# Fitting an antibody Fv to a SpoVT-AbrB domain-containing protein

A loop proline, just past an aspartate, a glycine and a valine, is the landmark of this site on a SpoVT-AbrB domain-containing protein from Erythrobacteraceae. Every structure and binding outcome here is a computed prediction, and none comes from an assay.

Target sequence: MANHTITASSITVHGRGSLILPFKLRLENGDQIDISARPIFFEVDGVPIREQLLPDPADPLGLILTLERTQIITLGTAPCAFVFVDERRSQEDIYEVLWAGTINRSGYVGTPDEVAG

Starting Fv: VH: EVQLQESGPSLVKPSQTLSLTCSVTGDSITSFFSSWIRKFPGNKLEYMGYILNEDFTYYHPSLKSRISITRDTSKNQHYLQLSSVTTEDTATYYCANNFNRYWGEGTLVTVSA VL: DIVLTQSPATLSVTPGDSVSLSCRASQSLLFNLHWYQQKSHESPRLLIKYTDVRQSGIPSRFSGSGSGTDFTLSINSVETEDFGMYFCQQSYRRPRTFGGGTKLEIK

Backbone model:
């Protein structure tokens, strides 16, 4: 049940349910890079969201981000910055940002009791 | 090894614009938030804001009307501009990257007539 | 704005002592509380992020704990290089705010 919109620089969540996002990385020639063993984290500024991406059962080369309802409801309509960070070289003090943008929840989410974030 | 260094004037007159440059080596400024933090006399720290990319900046609400944070990715530099300064803006200014893991050495800016 | 209150303001200890530094928040933060060290004439250094995640290169004698409004930085067997200022910082709500600091000094 997809309840979100993604652009090159944004994620907009349209409901209060969990968010499930497959995450893939490709070379310029289109070949998929095997990231399945990489420690990739999703972090959002200004809300309590930090999640490690987990193996995607549908894609042996990729990962999946799952945000639970309790995390989604912490998002408000104002955009917050997010990053996906590859931490495999963190012992070398290297943190590679794979994708960055803004995330928000749309102003109407289908219930009259929306908790503002 | 990631290194950051602030540069700019150490003395600014009231009502002028404070302009600082952060030069970054050892990592790309596109990898993380590029942020500015200042430390007032008395050890009080204030997070001034950051630039994520050209489409998104975040500024402390008390500074929003007079702050600008920008970057030049080709020079691997990011910049702070703070307009209409007063003596209350006297502080040590730090640039920081990578969720504030890497900080510059800091530069003291004094605002006085 | 979320106010962070650090206590004590100054903590005087002998090397080898174990200490705890407190950071209390004006509202619940869940886990979004971070700790920095600033030694004399140096820039701040991130020690712990997200309550208890020790950063690369930080000695294991440093640890963080807490939840909600009460957070603690613990230093087990203080070494001479540990003296300096310690700040907590929250990223739960914007604006990000810092505590007033605890000075750890030699007795």
């Amino acid at each position: 049940m997809a309840n979100h919109t993604i652009t090159a620089s944004s994620i907009t969540v349209h409901g209060r349910g969990s968010l499930i996002l497959p995450f893939k990385l490709r070379l310029e020639n289109g070949d998929q890079i095997d990231i399945s063993a990489r420690p990739i984290f999703f972090e959002v500024d200004g809300v309590p969201i930090r999640e490690q991406l987990l193996p995607d059962p549908a894609d042996p080369l990729g990962l999946i981000l799952t945000l639970e309802r309790t995390q989604i409801i912490t998002l408000g309509t104002a955009p917050c910055a997010f990053v996906f960070v590859d931490e495999r070289r963190s012992q070398e003090d290297i943190y590679e940002v794979l994708w960055a943008g803004t995330i928000n929840r749309s102003g109407y989410v289908g219930t009259p009791d929306e908790v503002a974030g | 090894e990631v290194q950051l260094q602030e540069s700019g004037p150490s003395l600014v007159k009231p009502s002028q614009t404070l302009s600082l440059t952060c030069s970054v080596t050892g990592d790309s400024i596109t990898s993380f938030f590029s942020s500015w933090i200042r430390k007032f006399p008395g050890n009080k720290l204030e997070y001034m804001g950051y630039i994520l990319n050209e489409d998104f900046t975040y500024y402390h609400p008390s500074l929003k009307s007079r702050i600008s944070i920008t970057r030049d990715t080709s020079k691997n530099q990011h910049y702070l501009q703070l307009s209409s300064v007063t003596t209350e803006d006297t502080a040590t200014y730090y640039c920081a990257n990578n969720f504030n893991r890497y900080w510059g050495e800091g530069t003291l800016v004094t605002v006085s007539a | 704005d979320i106010v962070l209150t650090q206590s004590p303001a100054t903590l005087s200890v002998t090397p080898g002592d174990s200490v705890s530094l407190s950071c209390r928040a004006s509202q619940s933060l869940l886990f979004n509380l971070h700790w920095y060290q600033q030694k004399s004439h140096e820039s701040p250094r991130l020690l712990i992020k997200y309550t208890d995640v020790r950063q690369s290169g930080i000695p294991s004698r440093f640890s963080g704990s807490g939840s909600g409004t009460d957070f603690t930085l613990s230093i087990n067997s203080v070494e001479t290089e540990d003296f300096g200022m310690y700040f907590c910082q929250q990223s739960y709500r914007r604006p990000r705010t810092f505590g007033g600091g605890t000075k750890l000094e030699i007795k």

Binder residues are marked HC (heavy chain) or LC (light chain), and unmarked residues belong to the target. Numbering is sequential along each chain and follows no antibody scheme.

At the start, the LC surrounds that proline, Pro48, while the HC covers a largely nonpolar strand surface around Ala81, Val83 and Ala100. Both chains reach Asp45. Each variant is built on the running best and compared with it.

## The heavy chain on the strands

The first variant combines HC F33Y, F56L and N98I. HC Phe33 rests on Ala81 and Val83, HC Phe56 on Pro79 and Thr102, and HC Asn98 on Tyr95. Predicted binding is much weaker, and no reliable pose emerges. A hydroxyl on a nonpolar surface or a lost ring could be costly, but the mutations cannot be judged separately.

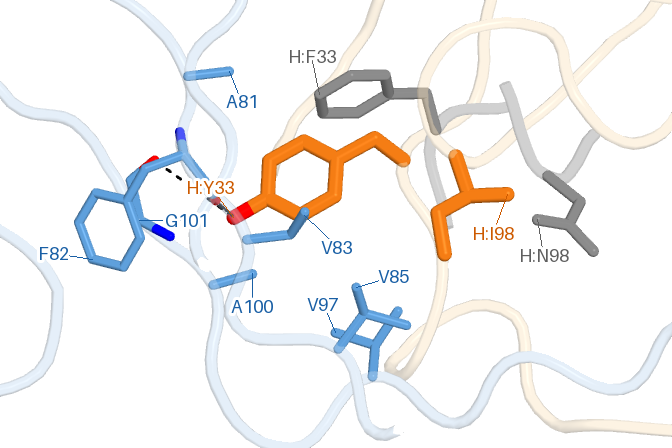
HC F33Y and N98I near Ala81, Val83 and Val97, with old side chains in gray, new ones in orange and target residues in blue. These views use one predicted model apiece and draw its polar contacts as dashes; some don't hold up in repeat predictions, and the text doesn't count them.

HC L52R replaces a CDR-H2 leucine lying against Ala100 and Gly101. Predicted affinity is far lower, and the Fv cannot be placed with confidence. These small, uncharged residues probably offer a long, charged side chain neither room nor a partner.

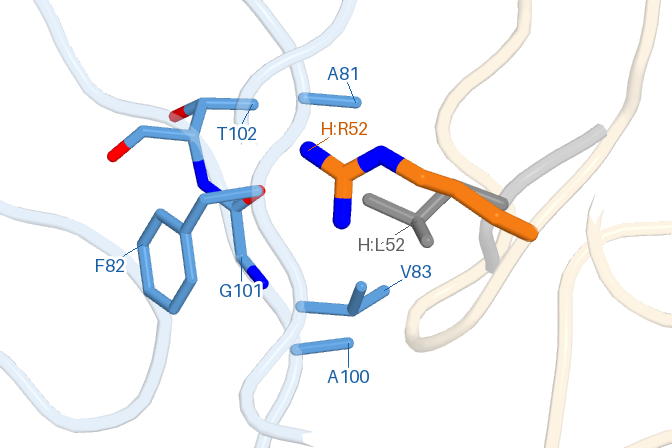
HC L52R, laid onto the earlier pose, near Ala100, Gly101 and Thr102.

## The proline loop and its flanks

LC L30D changes a CDR-L1 leucine that touches Pro48. Predicted binding is stronger, and this variant becomes the running best. LC Asp30 still meets the proline, and LC Phe31 now reaches Ile49, although LC Asn32 slips off Pro48. No salt bridge appears, so the benefit may lie in how the CDR settles.

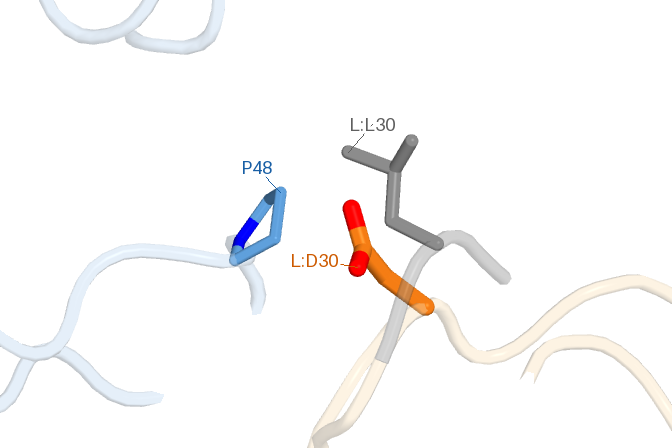
LC L30D beside Pro48.

LC R94N removes a CDR-L3 arginine that hydrogen-bonds to the backbone of Pro79. The result is much weaker predicted binding, with no dependable pose. Asparagine can also donate hydrogen bonds, but it may lack the reach, or the charge, that suits this acidic target.

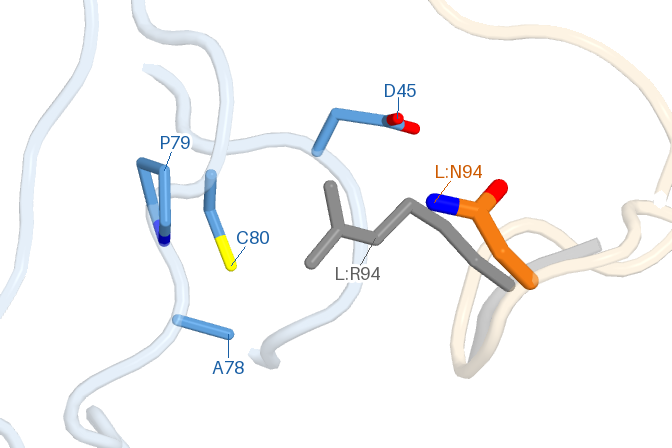
LC R94N with Asp45, Ala78, Pro79 and Cys80.

Next come HC F56N, LC K49R and LC R94F together. HC Phe56 covers Pro79 and Thr102, the framework residue LC Lys49 forms salt bridges with Glu43 and Glu87, and LC Arg94 bonds to the Pro79 backbone. Predicted affinity is far lower. HC Asn56 keeps only Pro79, LC Arg49 keeps the Glu43 bridge but loses Glu87, and LC Phe94 finds no lasting partner. HC Leu52 also moves off Ala100 and Gly101. Any of these losses could contribute.

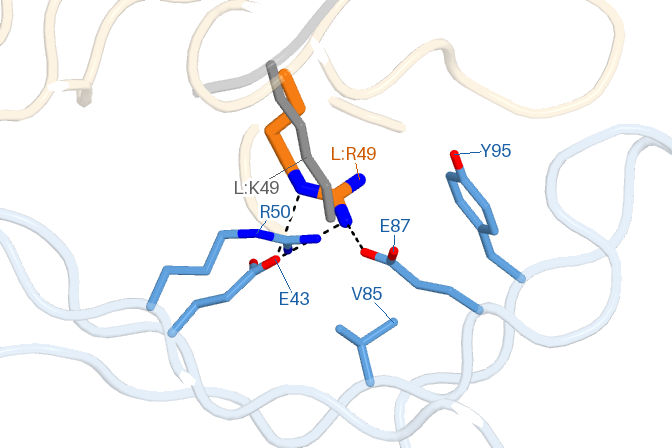
LC K49R among Glu43, Arg50 and Glu87.

Another variant carries HC I29L, LC Y92L and LC R96K. HC Ile29 has no stable target contact, LC Tyr92 lies on Pro48 and shares a backbone hydrogen bond with Val47, and LC Arg96 pairs with Asp45. Predicted affinity is higher, so all three mutations join the running best.

LC Leu92 nestles against Val47 and Pro48 without the backbone bond, LC Lys96 preserves the salt bridge, and HC Leu29 stays clear of the target. HC Phe32 gains Ala100 as HC Leu52 loses it. Leucine plausibly suits the nonpolar loop, though no single mutation can take the credit. LC Arg94 also loses its Pro79 bond, so that bond alone may not explain the arginine's value.

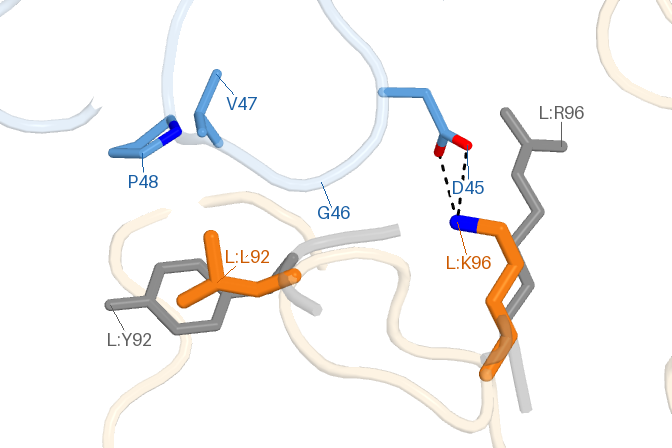
LC Y92L and R96K along Asp45, Gly46, Val47 and Pro48.

LC L92Q puts an amide in place of the leucine on Val47 and Pro48. Predicted binding is much weaker. The glutamine only grazes the loop, and LC Lys49 loses its bridge to Glu87. Valine and proline side chains offer no hydrogen-bonding partners, which probably explains the preference for a hydrophobic residue here.

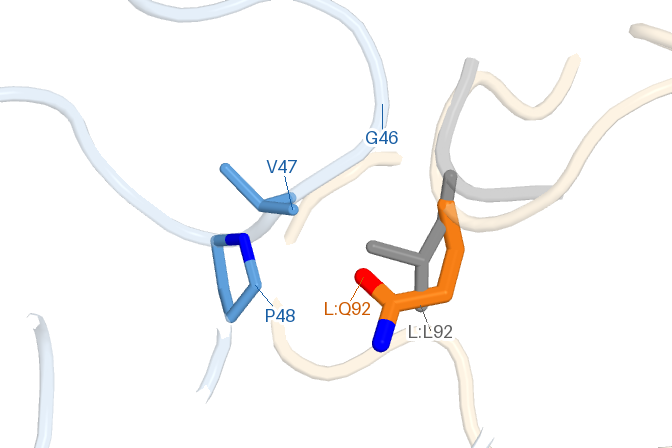
LC L92Q opposite Gly46, Val47 and Pro48.

LC F31Y, N32G and L92S alter the same region. LC Phe31 touches Pro48 and Ile49, LC Asn32 hydrogen-bonds to the Val47 backbone, and LC Leu92 covers Val47 and Pro48. The combination has far lower predicted affinity. LC Tyr31 retains only Pro48, the glycine makes no stable contact, and the serine hardly reaches the loop. New hydrogen bonds to Glu43 and Tyr95 form elsewhere but apparently cannot offset the looser grip.

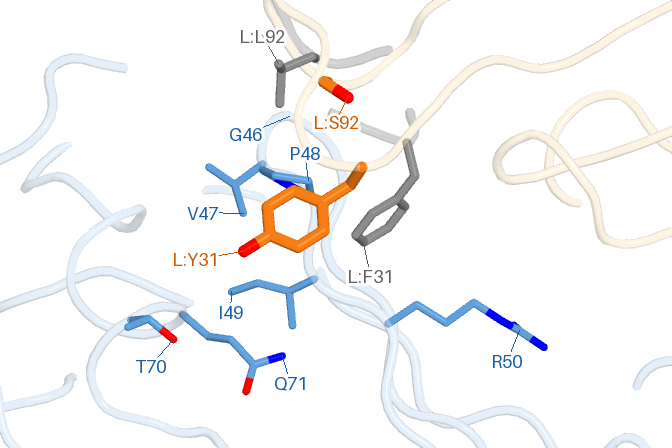
LC F31Y and L92S around Val47, Pro48 and Ile49.

## The first CDR of each chain

HC F32L shrinks the side chain that sits on Val97 and Ala100. Predicted affinity is essentially unchanged, and the running best stays. The leucine makes no persistent contact, suggesting that the ring's packing contributes little.

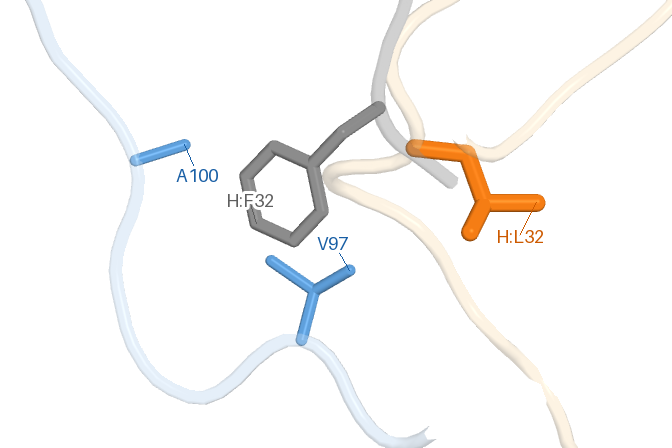
HC F32L near Val97 and Ala100.

LC F31K exchanges the ring on Pro48 and Ile49 for a flexible, charged chain. Here predicted binding is far weaker. The lysine does not settle on the target, LC Asp30 leaves Pro48, and LC Asn32 loses its bond to Val47. The ring probably steadies its neighbors as well as covering nonpolar surface, and nearby Arg50 may disfavor a positive charge.

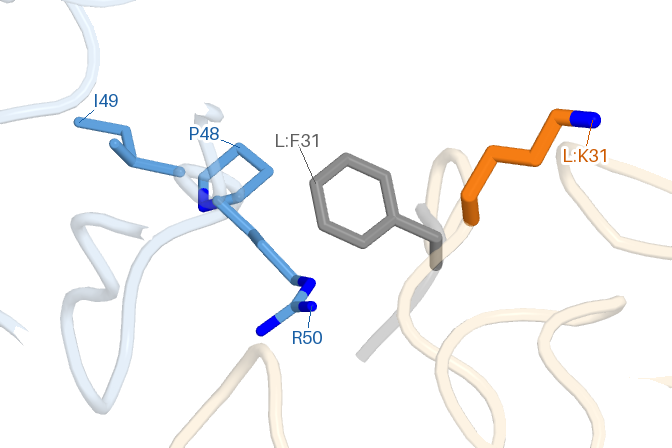
LC F31K with Pro48, Ile49 and Arg50.

## Around Asp45 and Tyr95

HC Y50R, HC N53D and LC D30N arrive together. HC Tyr50 hydrogen-bonds to Asp45 and lies against both it and Ala81, HC Asn53 has no regular partner, and LC Asp30 touches Pro48. Predicted affinity is much lower, and the pose is uncertain. Arginine could in principle pair with Asp45, but it may not replace the ring's packing. The other mutations may also be responsible.

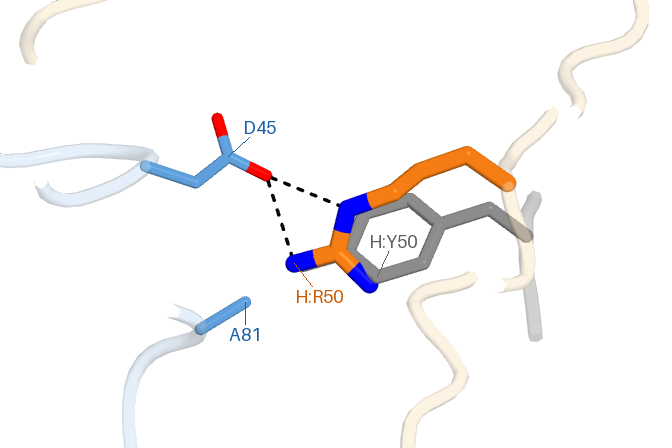
HC Y50R beside Asp45 and Ala81.

The next variant combines HC L29V, HC R101L and LC D30Q. HC Leu29 is off the target, HC Arg101 leans on Tyr95, and LC Asp30 meets Pro48. Predicted binding is weaker. The replacements keep those same contacts, but LC Phe31 loses Ile49. That contact first appeared with LC Asp30, hinting that the aspartate helps position the ring, although this variant does not isolate the effect.

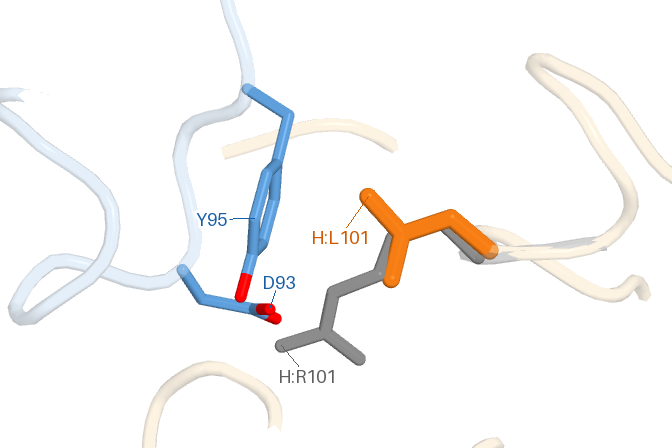
HC R101L near Asp93 and Tyr95.

HC F32I tries a branched side chain where the phenylalanine touches Val97 and Ala100. Predicted affinity stays about level, and the mutation is not kept. Isoleucine holds both contacts and adds Val83. Since neither less packing with leucine nor more with isoleucine matters much, this position appears tolerant of hydrophobic swaps.

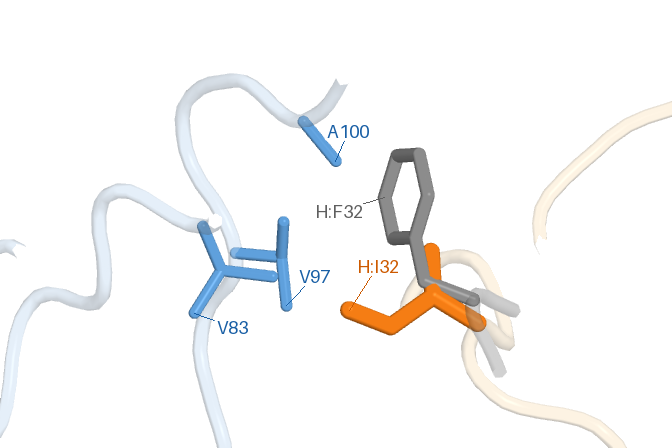
HC F32I against Val83, Val97 and Ala100.

HC Y102E replaces a CDR-H3 tyrosine that hydrogen-bonds to the Asp93 backbone. There is no appreciable change in predicted binding. The glutamate has no consistent contact, so the bond seems dispensable, perhaps because water can replace it at this edge.

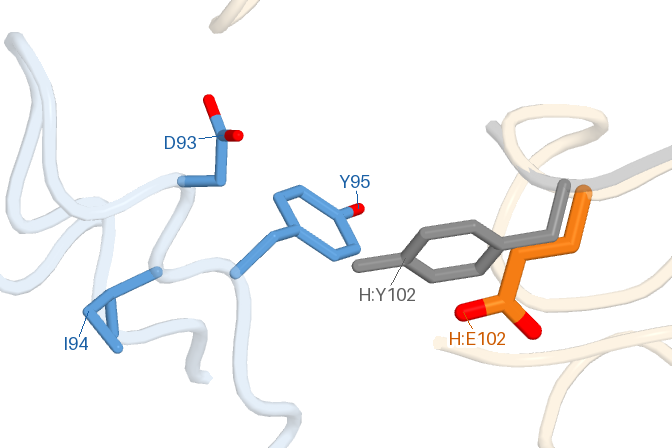
HC Y102E near Asp93, Ile94 and Tyr95.

HC Y102R puts the opposite charge in place of that same tyrosine. Predicted affinity is again about the same. The arginine merely brushes Glu92 and Asp93, without a salt bridge, so charge here probably matters little. The running best keeps its tyrosine.

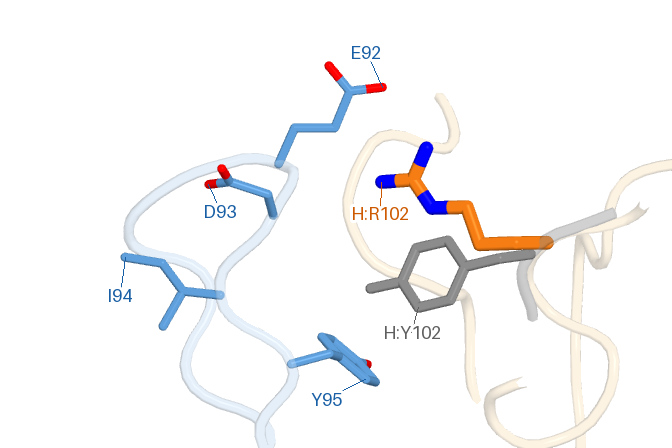
HC Y102R beside Glu92 and Asp93.

## The rim and floor of the site

HC F56G removes the CDR-H2 ring that now spans Pro79, Ala81 and Thr102. Predicted binding is weaker. The glycine has no stable contact and the pose shifts: HC Tyr50 loses Ala81 and its hydrogen bond to Asp45, while HC Phe99 gains Ala81 and Phe82. The ring likely braces the HC in place, consistent with the earlier variants that carry leucine or asparagine here.

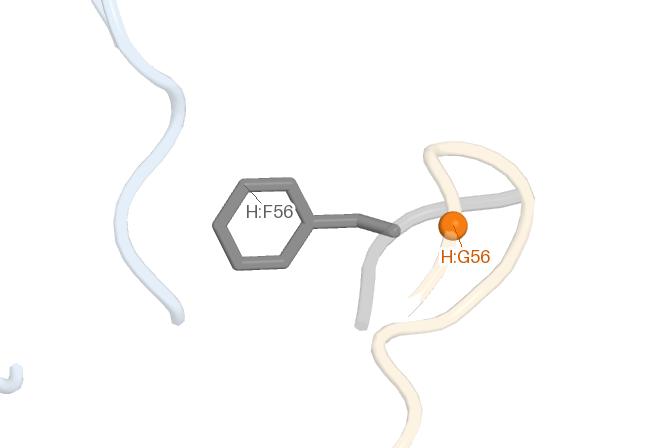
HC F56G, with the old binder laid onto the new pose and no target residue close enough to draw.

LC R54Q changes a CDR-L2 arginine that only skims Tyr95. Predicted affinity holds roughly steady, and the running best is unchanged. A backbone hydrogen bond appears between LC Gln54 and Arg89, but such a peripheral bond seems to add little.

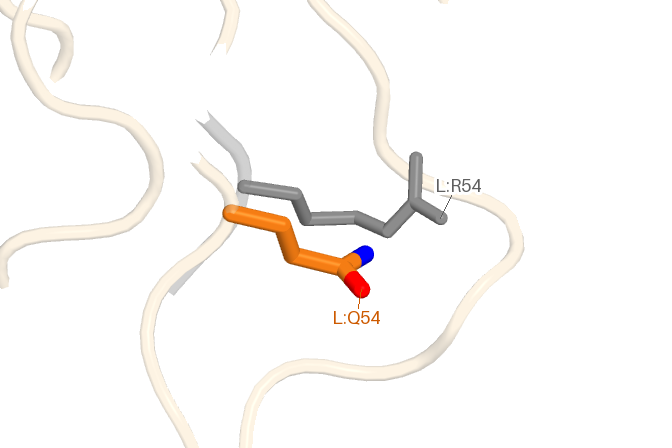
LC R54Q, with no target residue close enough to draw.

HC F33I replaces the CDR-H1 ring resting on Ala81 and Val83. Predicted binding is stronger, and the mutation is carried forward. The isoleucine makes only glancing contact with either residue, HC Asn98 gains Val97, and LC Leu92 loses Pro48. These contacts do not explain the gain well. A smaller side chain may let its neighbors seat better, which would also fit the earlier result with the bulkier tyrosine.

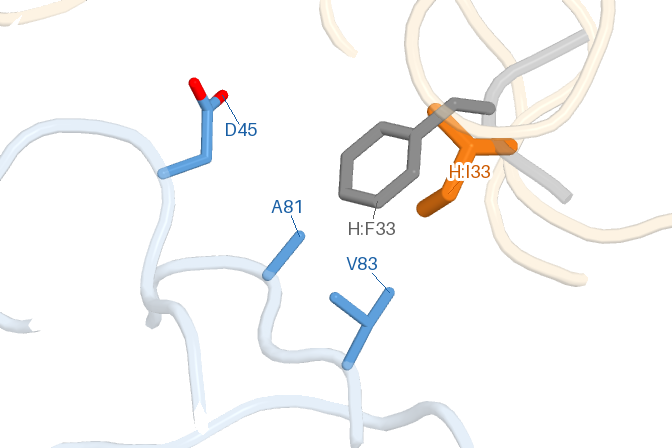
HC F33I near Asp45, Ala81 and Val83.

## The whole interface

The best design overall carries HC I29L and F33I with LC L30D, Y92L and R96K. Its predicted affinity is far higher than that of the starting Fv, and its interface is modelled with confidence.

Final Fv: VH: EVQLQESGPSLVKPSQTLSLTCSVTGDSLTSFISSWIRKFPGNKLEYMGYILNEDFTYYHPSLKSRISITRDTSKNQHYLQLSSVTTEDTATYYCANNFNRYWGEGTLVTVSA VL: DIVLTQSPATLSVTPGDSVSLSCRASQSLDFNLHWYQQKSHESPRLLIKYTDVRQSGIPSRFSGSGSGTDFTLSINSVETEDFGMYFCQQSLRRPKTFGGGTKLEIK

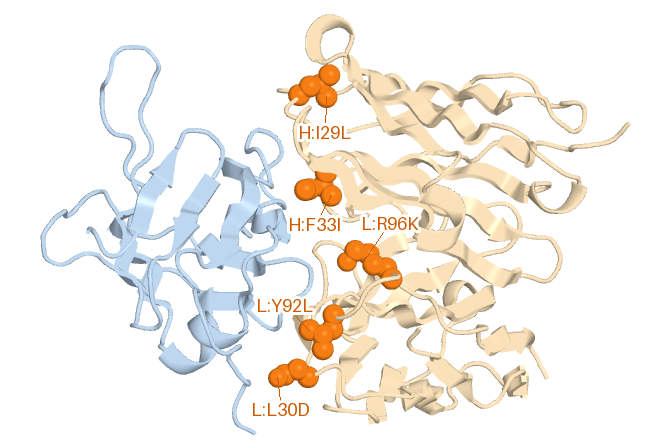
The final complex, with the target in pale blue, the binder in pale orange and side chains that differ from the start as orange spheres.

The predictions favor a binder that holds the loop from Asp45 to Pro48 with both nonpolar and polar contacts. That means a ring at LC 31 over Pro48 and Ile49, a hydrophobic residue such as leucine at LC 92 against Val47, and aspartate at LC 30. LC Asn32 and LC Ser91 bond to the loop's backbone, HC Tyr50 and LC Lys96 engage Asp45, and LC Lys49 pairs with Glu43 and Glu87, though none of these is tested alone. Arginine is favored at LC 94, even without a lasting contact.

On the strands, the predictions favor leucine at HC 52 over Ala100 and Gly101, phenylalanine at HC 56 over Pro79 and Thr102, and the more compact isoleucine at HC 33. HC 32, HC 102 and LC 54 tolerate the replacements tried. The changes to avoid are a positive charge at HC 52 or LC 31, a polar side chain at LC 92, and loss of the HC 56 ring or the LC 94 arginine.